# Design review: a minibinder against a carboxymuconolactone decarboxylase-like protein

## The starting design and how it sat

The starting design was a 93-residue minibinder against a carboxymuconolactone decarboxylase-like domain-containing protein from Gammaproteobacteria. All structures and binding outcomes described here were computed rather than measured.

Starting binder: MKITASELRKALANGDKEKVLSKLLYFFRYGGDNLSDSIKKKFADYEGVSVDEYTKQSAKEAEDEAKELLSEFSDERLLKMIDEMELFMASDD

Target: MGHNVINIPADEHTVSRLSTPEEASLQQETLEALESVRMNGKLAEVYLQFANSEHALRAYLHMEQALAGGSLSKTETEAIKLWVSQQTGCDYCLSVHTFKSKQAGLNAEQQRALRKGEPTGDSRIDCMLKVAQALMQVRGKLPEALLAEARETGLSDENLVDLTMAISTIYFTNLTNHINDSISSLPPAPDLS

Structure prediction before any mutation:
């Protein structure tokens, strides 16, 4: 019984649990879609791990592009993504969306509020969070009073559909990263205490 | 205040791990050089300080966090974080 692995405490990153296909093995359509997320010739490794299902990766990238061109602001989509990522406990996603939500104008106090499920002080985001909580945590039909509140706040029917798209896209990455046990090189999201 | 991935790799090679981690935390947690001027102003206004004061406070907080977290980061992890910073520096995501 041989044991050749040397433990490297605290700074050891395990390999991903999904295989990491070589870029050269991917279909041309997948390579074209991946250009939307390529930076400086580099690609985040999780996209290659998602490419174990090339059709799923392409659909996800198309949904992200549709969301980015849709009715919600970048600030609003990042707020939802941060909240959902806390609900699923995806540490990889929490690190990424801490950075991205800061770039989208959410300050540290708002980030903490989102992760705790508390009001941010932005009336649209706070109402979107109430709707998202009702849809994901309570299950079932959205209460009529909450739908009325959303409309009084100014959320359109298009905003509400795009909200479900934002939830769906981040859920895809949250859950796939849980299967993969993705390890982020980014600093962990701040402690909530 | 602008720092490059090349400068961070050089600083790490010279043993300046705390400084490297401080700059990485400043970038990833406080937005660093990627924050637009309008977002910096928004954050400064929220805190009731000038943009210069906000920037100094953020850098100081990152520095203090680096001191607390330093033992959790190997050179290898810091190199990977520098690679990630380089990836995100041109991102408009």
């Amino acid at each position: 019984m041989g044991h050749n692995v040397i433990n490297i405490p605290a700074d050891e990153h395990t390999v991903s649990r999904l295989s990491t296909p070589e870029e050269a093995s991917l279909q041309q359509e997948t390579l074209e879609a991946l250009e939307s997320v390529r930076m400086n010739g580099k690609l985040a490794e999780v996209y290659l791990q998602f490419a174990n299902s090339e059709h799923a990766l392409r659909a996800y990238l198309h949904m992200e592009q549709a969301l980015a061109g849709g009715s919600l602001s970048k600030t609003e989509t990042e707020a939802i993504k941060l909240w959902v990522s806390q609900q699923t406990g995806c540490d990889y996603c929490l690190s990424v969306h801490t950075f991205k939500s800061k770039q989208a104008g959410l300050n540290a106090e708002q980030q903490r509020a989102l992760r705790k499920g508390e009001p941010t002080g932005d009336s649209r985001i706070d109402c979107m969070l109430k709707v998202a909580q009702a849809l994901m945590q309570v299950r079932g039909k959205l209460p009529e009073a909450l739908l009325a509140e959303a409309r009084e706040t100014g959320l359109s029917d298009e905003n509400l559909v795009d909200l479900t798209m934002a939830i769906s896209t981040i859920y895809f990455t949250n859950l796939t990263n849980h299967i993969n046990d993705s390890i982020s090189s980014l600093p962990p999201a701040p402690d909530l205490s | 205040m602008k720092i490059t991935a090349s400068e961070l790799r050089k600083a790490l090679a010279n043993g300046d791990k705390e400084k490297v981690l401080s700059k990485l935390l400043y970038f990833f947690r406080y937005g660093g050089d990627n924050l637009s001027d309008s977002i910096k102003k928004k954050f400064a206004d929220y805190e009731g300080v000038s943009v210069d004061e906000y920037t100094k406070q953020s850098a100081k907080e990152a520095e203090d966090e680096a001191k607390e977290l330093l033992s959790e980061f190997s050179d290898e992890r810091l190199l990977k974080m520098i690679d990630e910073m380089e990836l995100f520096m041109a991102s408009d995501d």

Binder helix 2 laid L25, F27 and F28 against a nonpolar patch formed by target F99, L186 and P187, while binder R29 reached the backbone of target P188. Helix 3 ran along target residues 102 to 109, presenting I39, K42, F43 and Y46. On helix 5, M81 and E84 met the target's 185 to 187 loop, L87 touched target M39 and K42, and F88 joined the nonpolar patch.

Each variant was made from, and compared with, the best design at that point, called the reference. Mutated positions always belong to the binder.

## The target's proline-rich loop and the surrounding rim

The interaction made by the variant with M to L at position 81 was predicted to lose strength against the reference. Methionine had rested on target P187. Leucine also reached S185 and L186, but binder E84 lost target S185, so the branched side chain may have crowded its neighbor.

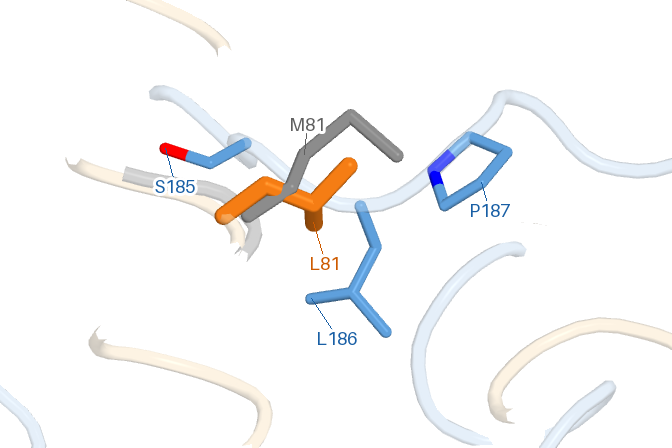
M to L at position 81, with the old side chain gray, the new one orange and target S185, L186 and P187 blue. Each close-up shows one of several predicted models, with close polar atoms joined by dashes; the text goes by what most predictions agree on, which may be fewer bonds.

With R to F at position 29, the binder was expected to underperform the reference. The ring lay against target T98, P187 and P188, giving up arginine's contact with P190 and its hydrogen bond to the P188 backbone, which phenylalanine cannot donate. Binder G31 also lost its bond to target Q103.

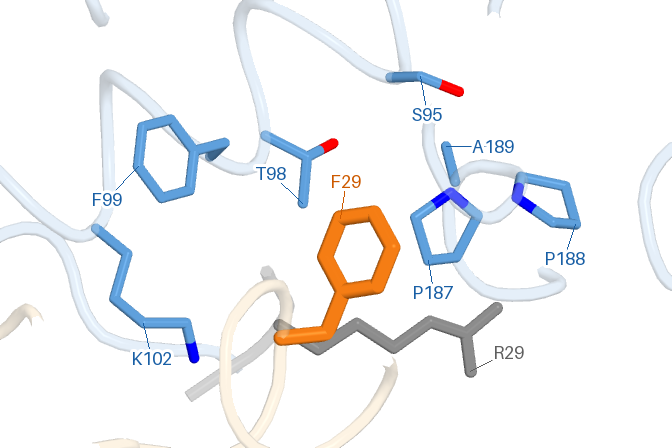
R to F at position 29, near target T98, P187 and P188.

Relative to the reference, I to Y at position 39 weakened the predicted association. Tyrosine kept isoleucine's contacts with target A104 and G105, added Q103 and hydrogen-bonded to the A104 backbone. Elsewhere, binder Y54 gained a bond to target K102 and binder L87 lost target K42. These contacts did not readily explain the decline.

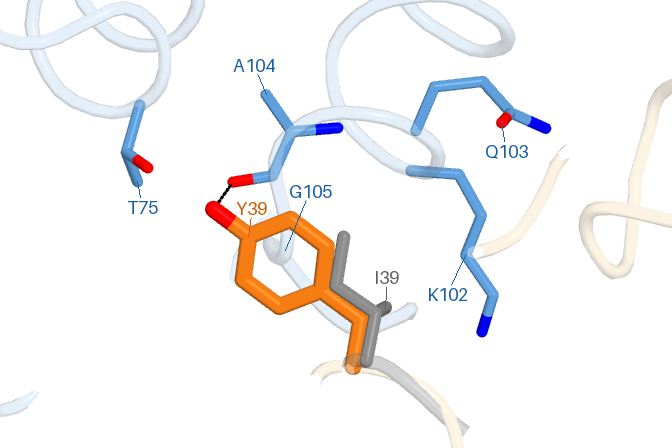
I to Y at position 39, beside target Q103, A104 and G105.

The binder bearing K to Q at position 42 and M to D at position 81 fell far below the reference in predicted binding and could not be placed reliably. Lysine had bonded to the target G105 backbone, and methionine had covered target P187. A carboxylate beside that proline was plausibly costly, but neither mutation was tested alone.

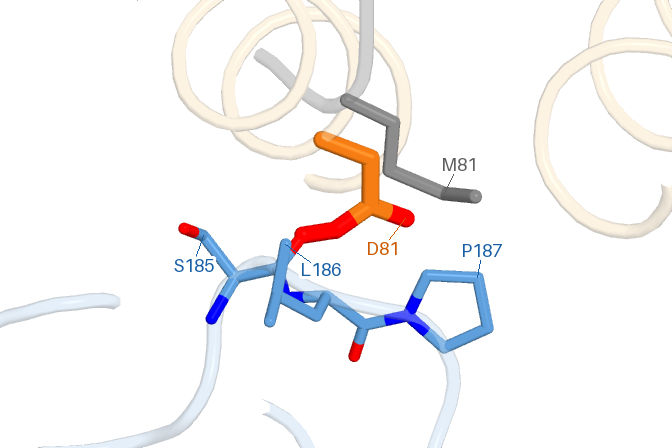
M to D at position 81, with target S185, L186 and P187.

With E to R at position 84, the modelled interaction lost strength against the reference. Glutamate had lain against target S185 and L186. Arginine kept L186, left S185 and hydrogen-bonded to target Y92, apparently an unprofitable exchange.

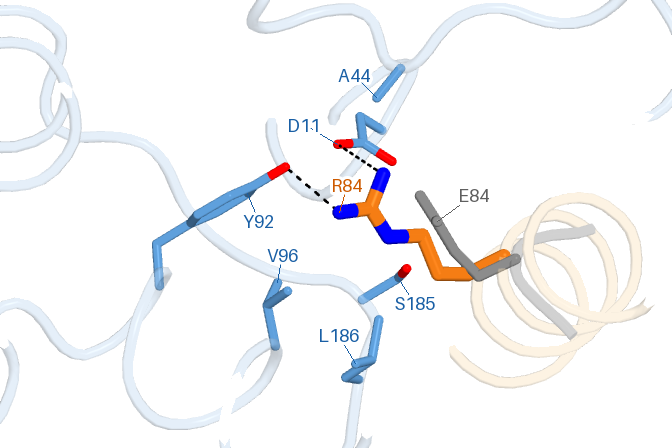
E to R at position 84, among target Y92, S185 and L186.

With R to Y at position 29, the binder was expected to outbind the reference. Tyrosine preserved the bond to the target P188 backbone and the contact with P190, and added P187. Aromatic rings pack well against prolines, and this one also carries a hydrogen-bond donor, which probably explained the fit. This variant became the reference.

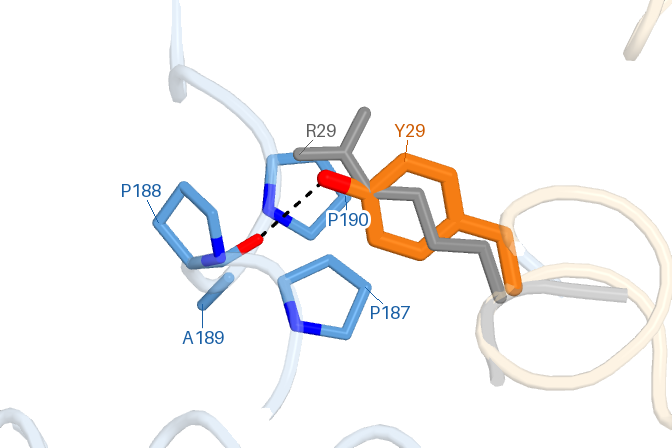
R to Y at position 29, along target P187, P188 and P190.

Relative to the new reference, Y to F at position 29 with M to L at position 89 greatly weakened the computed association. Phenylalanine again shifted toward target T98, losing P190 and the P188 bond. Binder M89 had bonded through its backbone to target N40, whereas leucine made no lasting contact. Both losses could have contributed.

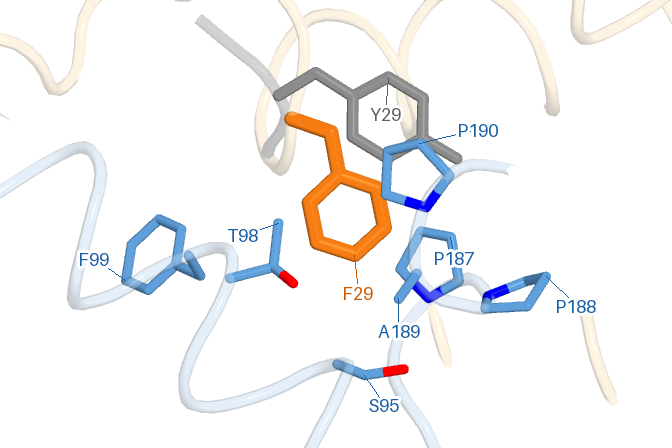
Y to F at position 29, near target T98, P187, P188 and P190.

## The nonpolar patch around target F99 and P187

The binder bearing K to I at position 42 and F to A at position 88 was predicted to underperform the reference severely, with no dependable binding arrangement. Isoleucine could not supply lysine's bond to target G105, and alanine lacked the ring that had touched target M39, F99 and L186. Their separate costs remained unknown.

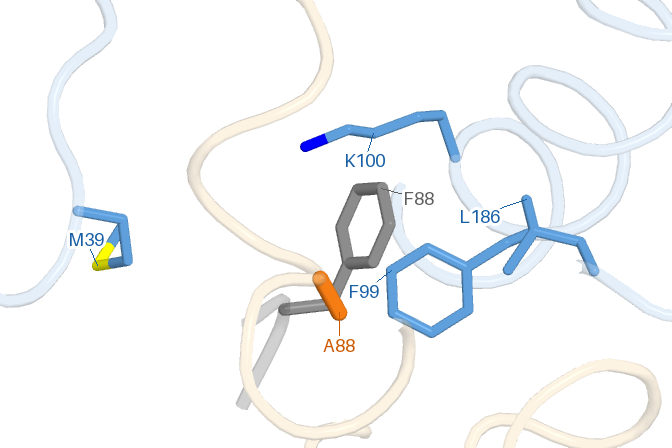
F to A at position 88, with target M39, F99 and L186.

The variant with Y to D at position 29 lost much of the reference's predicted binding strength. In place of tyrosine's proline packing and backbone bond, aspartate only grazed target K102 and P187, and binder L25 came off target P187. A short, charged side chain seemed poorly suited to proline rings and a backbone carbonyl.

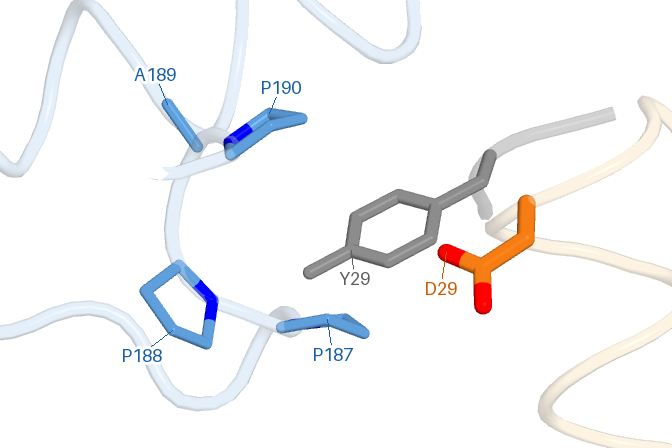
Y to D at position 29, beside target P187 through P190.

With L to A at position 25, the binder was expected to fall far short of the reference. Leucine had leaned on target P187, and without it the binder's placement became uncertain. This modest contact may have anchored helix 2, although leucine could also have supported the binder's own fold.

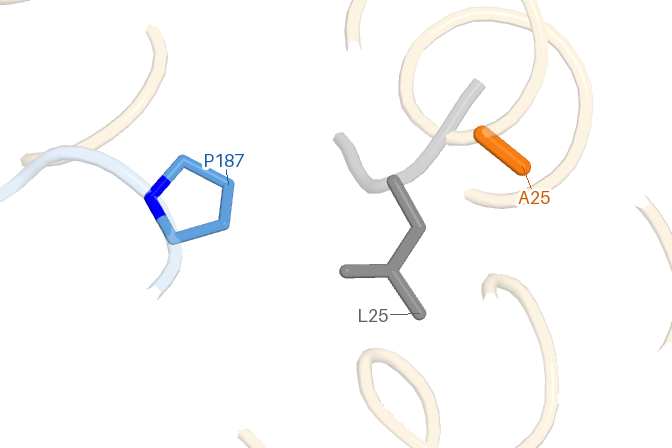
L to A at position 25, next to target P187.

Relative to the reference, Y to A at position 29 weakened the modelled association. Alanine lost the hold on target P187, P188 and P190 and merely brushed I6 and K102. Binder L25 again left target P187. The penalty was milder than with aspartate, perhaps because no charge was introduced.

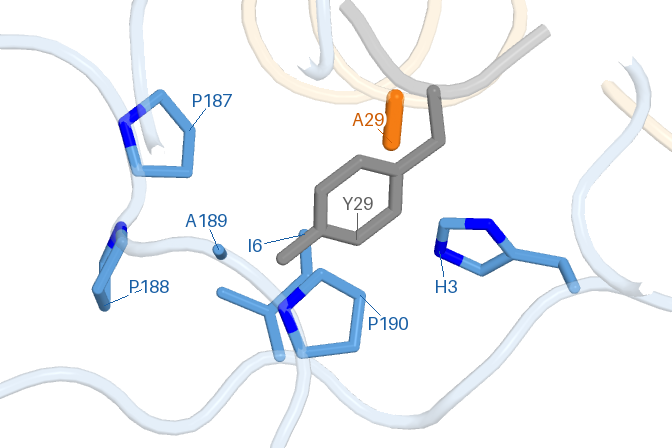
Y to A at position 29, with target I6 and P187 through P190.

## The helix 3 face and the contacts of helices 2 and 5

The binder bearing F to W at position 43 and Y to H at position 46 performed far worse than the reference in the predictions. Phenylalanine had fitted against target K102, G105, L106 and N107, and tyrosine had hydrogen-bonded to target E109. No trustworthy complex emerged, so tryptophan's bulk and histidine's shorter reach were only possible causes.

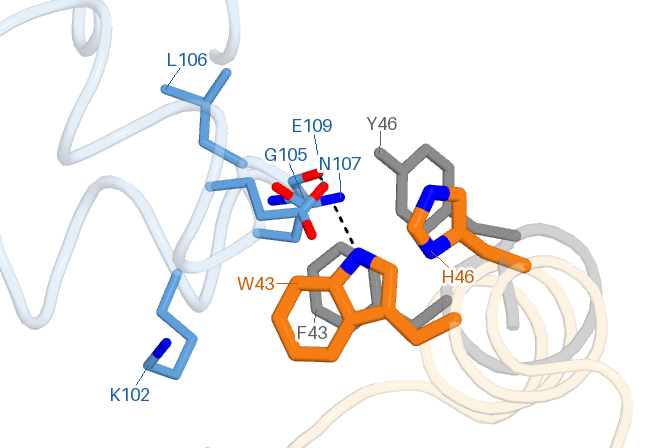
F to W at position 43 and Y to H at position 46, facing target K102, G105, L106, N107 and E109.

With F to G at position 43, the computed interaction weakened sharply against the reference. Glycine held none of the ring's contacts with target K102 and G105 through N107. The lost packing was the likely cause, possibly compounded by glycine's tendency to loosen a helix.

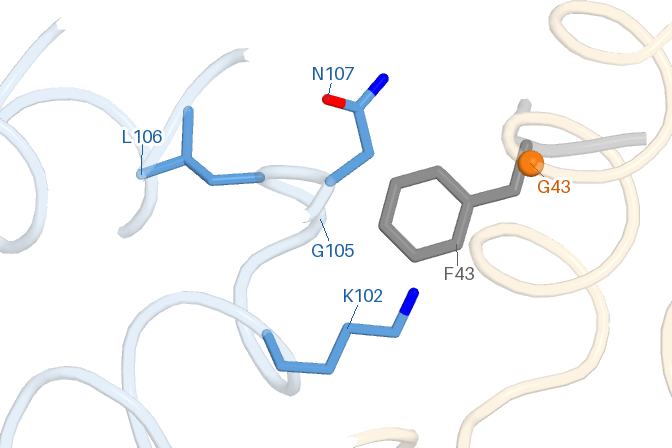
F to G at position 43, with target K102 and G105 through N107.

With L to M at position 87, the binder was expected to bind more strongly than the reference. Leucine had touched only target K42 in that design. Methionine added target M39 and, through its own backbone, a hydrogen bond to target N40. Its longer, flexible chain may have settled more easily against this loop. The mutation was carried forward alongside Y29.

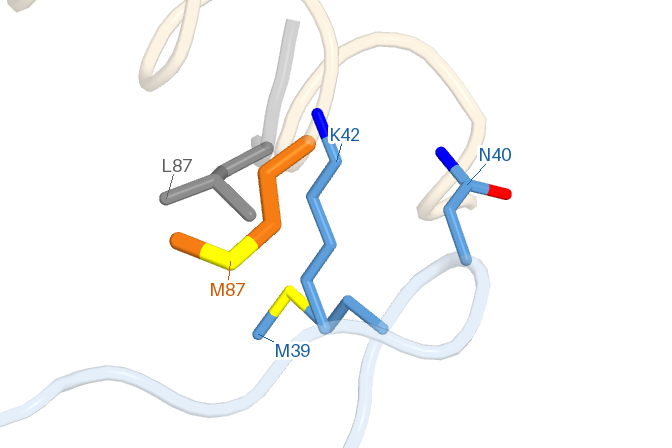
L to M at position 87, against target M39, N40 and K42.

Relative to this updated reference, F to M at position 28 with Y to L at position 46 left the predicted association about the same. Methionine kept target F99 and P187 and traded L186 for S95 and T98. Leucine lost target E109 and scarcely reached N107. New bonds from binder Y29 to target K102 and binder E65 to target N4 may have compensated. Neither mutation was kept.

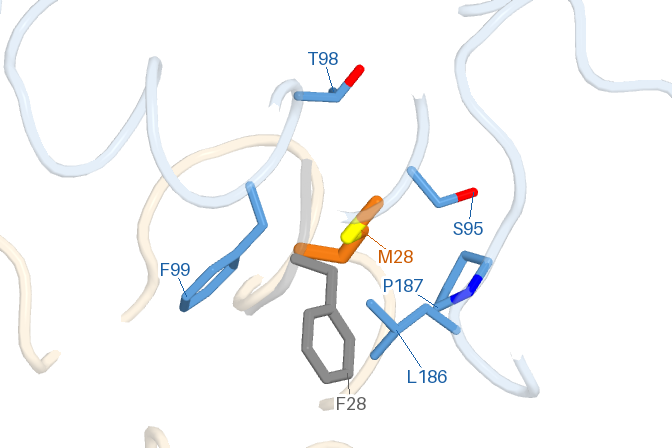
F to M at position 28, among target S95, T98, F99, L186 and P187.

The binder bearing F to D at position 28 and F to E at position 43 was predicted to underperform the reference by a wide margin. Aspartate retained target F99 and P187 but lost L186. Glutamate formed a salt bridge with target K102 but lost G105 and L106. The ion pair apparently could not repay the replacement of both rings with charges that are costly to bury.

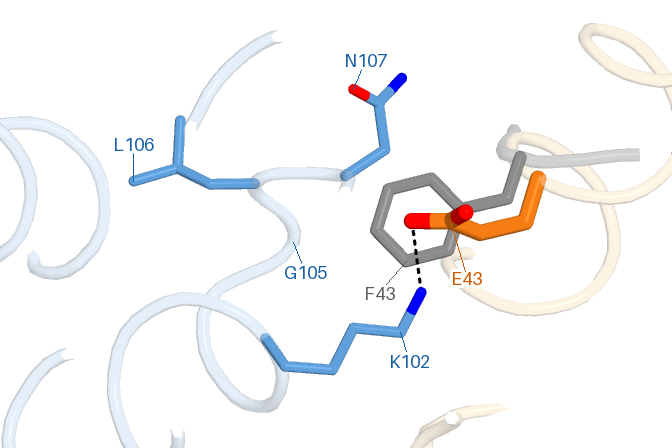
F to E at position 43, near target K102, G105, L106 and N107.

The modelled interaction of the variant with F to Y at position 73 and E to A at position 84 gained strength over the reference. Position 73 only skimmed the target, at P188 before and P187 and P188 afterward. Alanine kept target S185 and released L186. Binder E86 gained contact with target K42, while binder R77 lost its bond to the target L186 backbone. The contacts gave no clear explanation, and neither mutation could be credited alone. Both entered the reference.

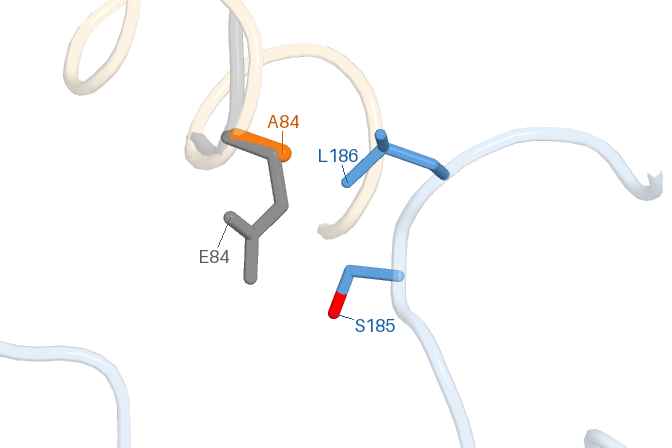
E to A at position 84, beside target S185 and L186.

With Y to G at position 29 and F to Q at position 43, the binder was expected to underperform that reference. Glycine abandoned the target prolines. Glutamine stayed against target K102 and N107 and bonded to the K102 and L106 backbones, which may have cushioned the loss of the ring. Binder Y46 switched from target E109 to G105 and Q110, and binder K42 lost its bond to target G105.

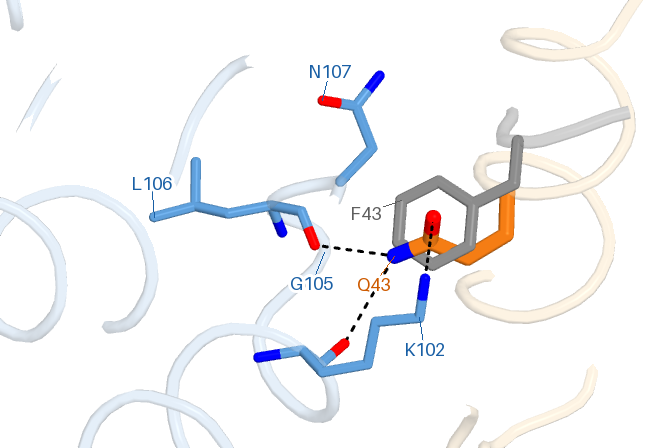
F to Q at position 43, with target K102, G105, L106 and N107.

## The whole interface

The best design combined R to Y at position 29, F to Y at position 73, E to A at position 84 and L to M at position 87. Its interface was modelled with confidence, and its predicted binding was far better than the starting design's.

Final binder: MKITASELRKALANGDKEKVLSKLLYFFYYGGDNLSDSIKKKFADYEGVSVDEYTKQSAKEAEDEAKELLSEYSDERLLKMIDAMEMFMASDD

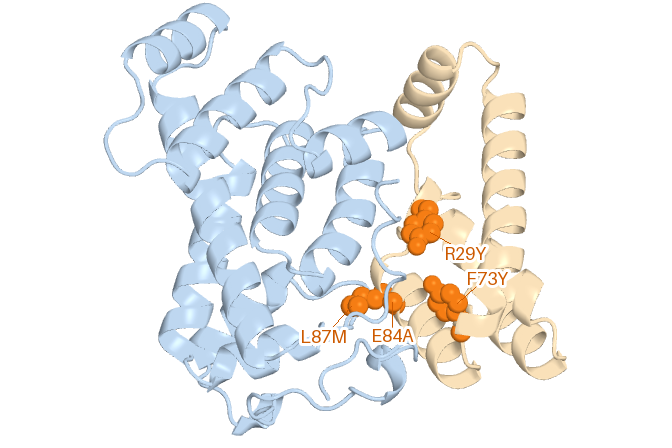
The final complex, with the target pale blue, the binder pale orange and side chains that differ from the start as orange spheres.

The predictions favored nonpolar cover over target F99, L186 and P187, supplied by binder L25, F27, F28, M81 and F88. Leucine at position 25 was much preferred to alanine, and methionine at 81 was preferred to leucine, while position 28 accepted methionine in a paired variant. At position 29 they favored tyrosine, which offered both a ring for the target's prolines and a donor for its P188 backbone.

On helix 3 they favored phenylalanine at position 43, since every variant that replaced it fared worse, whereas the bond from binder Y46 to target E109 was dispensable in one pairing. On helix 5 they favored flexible methionine at 87, against the target's 39 to 42 loop, and alanine at 84 when accompanied by tyrosine at loop position 73.

The predictions argued against small side chains at positions 25, 29 and 43, aspartate at 29 and arginine at 84. On evidence from paired mutations only, they also disfavored acids at 28, 43 and 81. Extra polar contacts at the rim were no guarantee of improvement, and every predicted gain kept the nonpolar packing of binder L25, F28, F43 and F88 in place.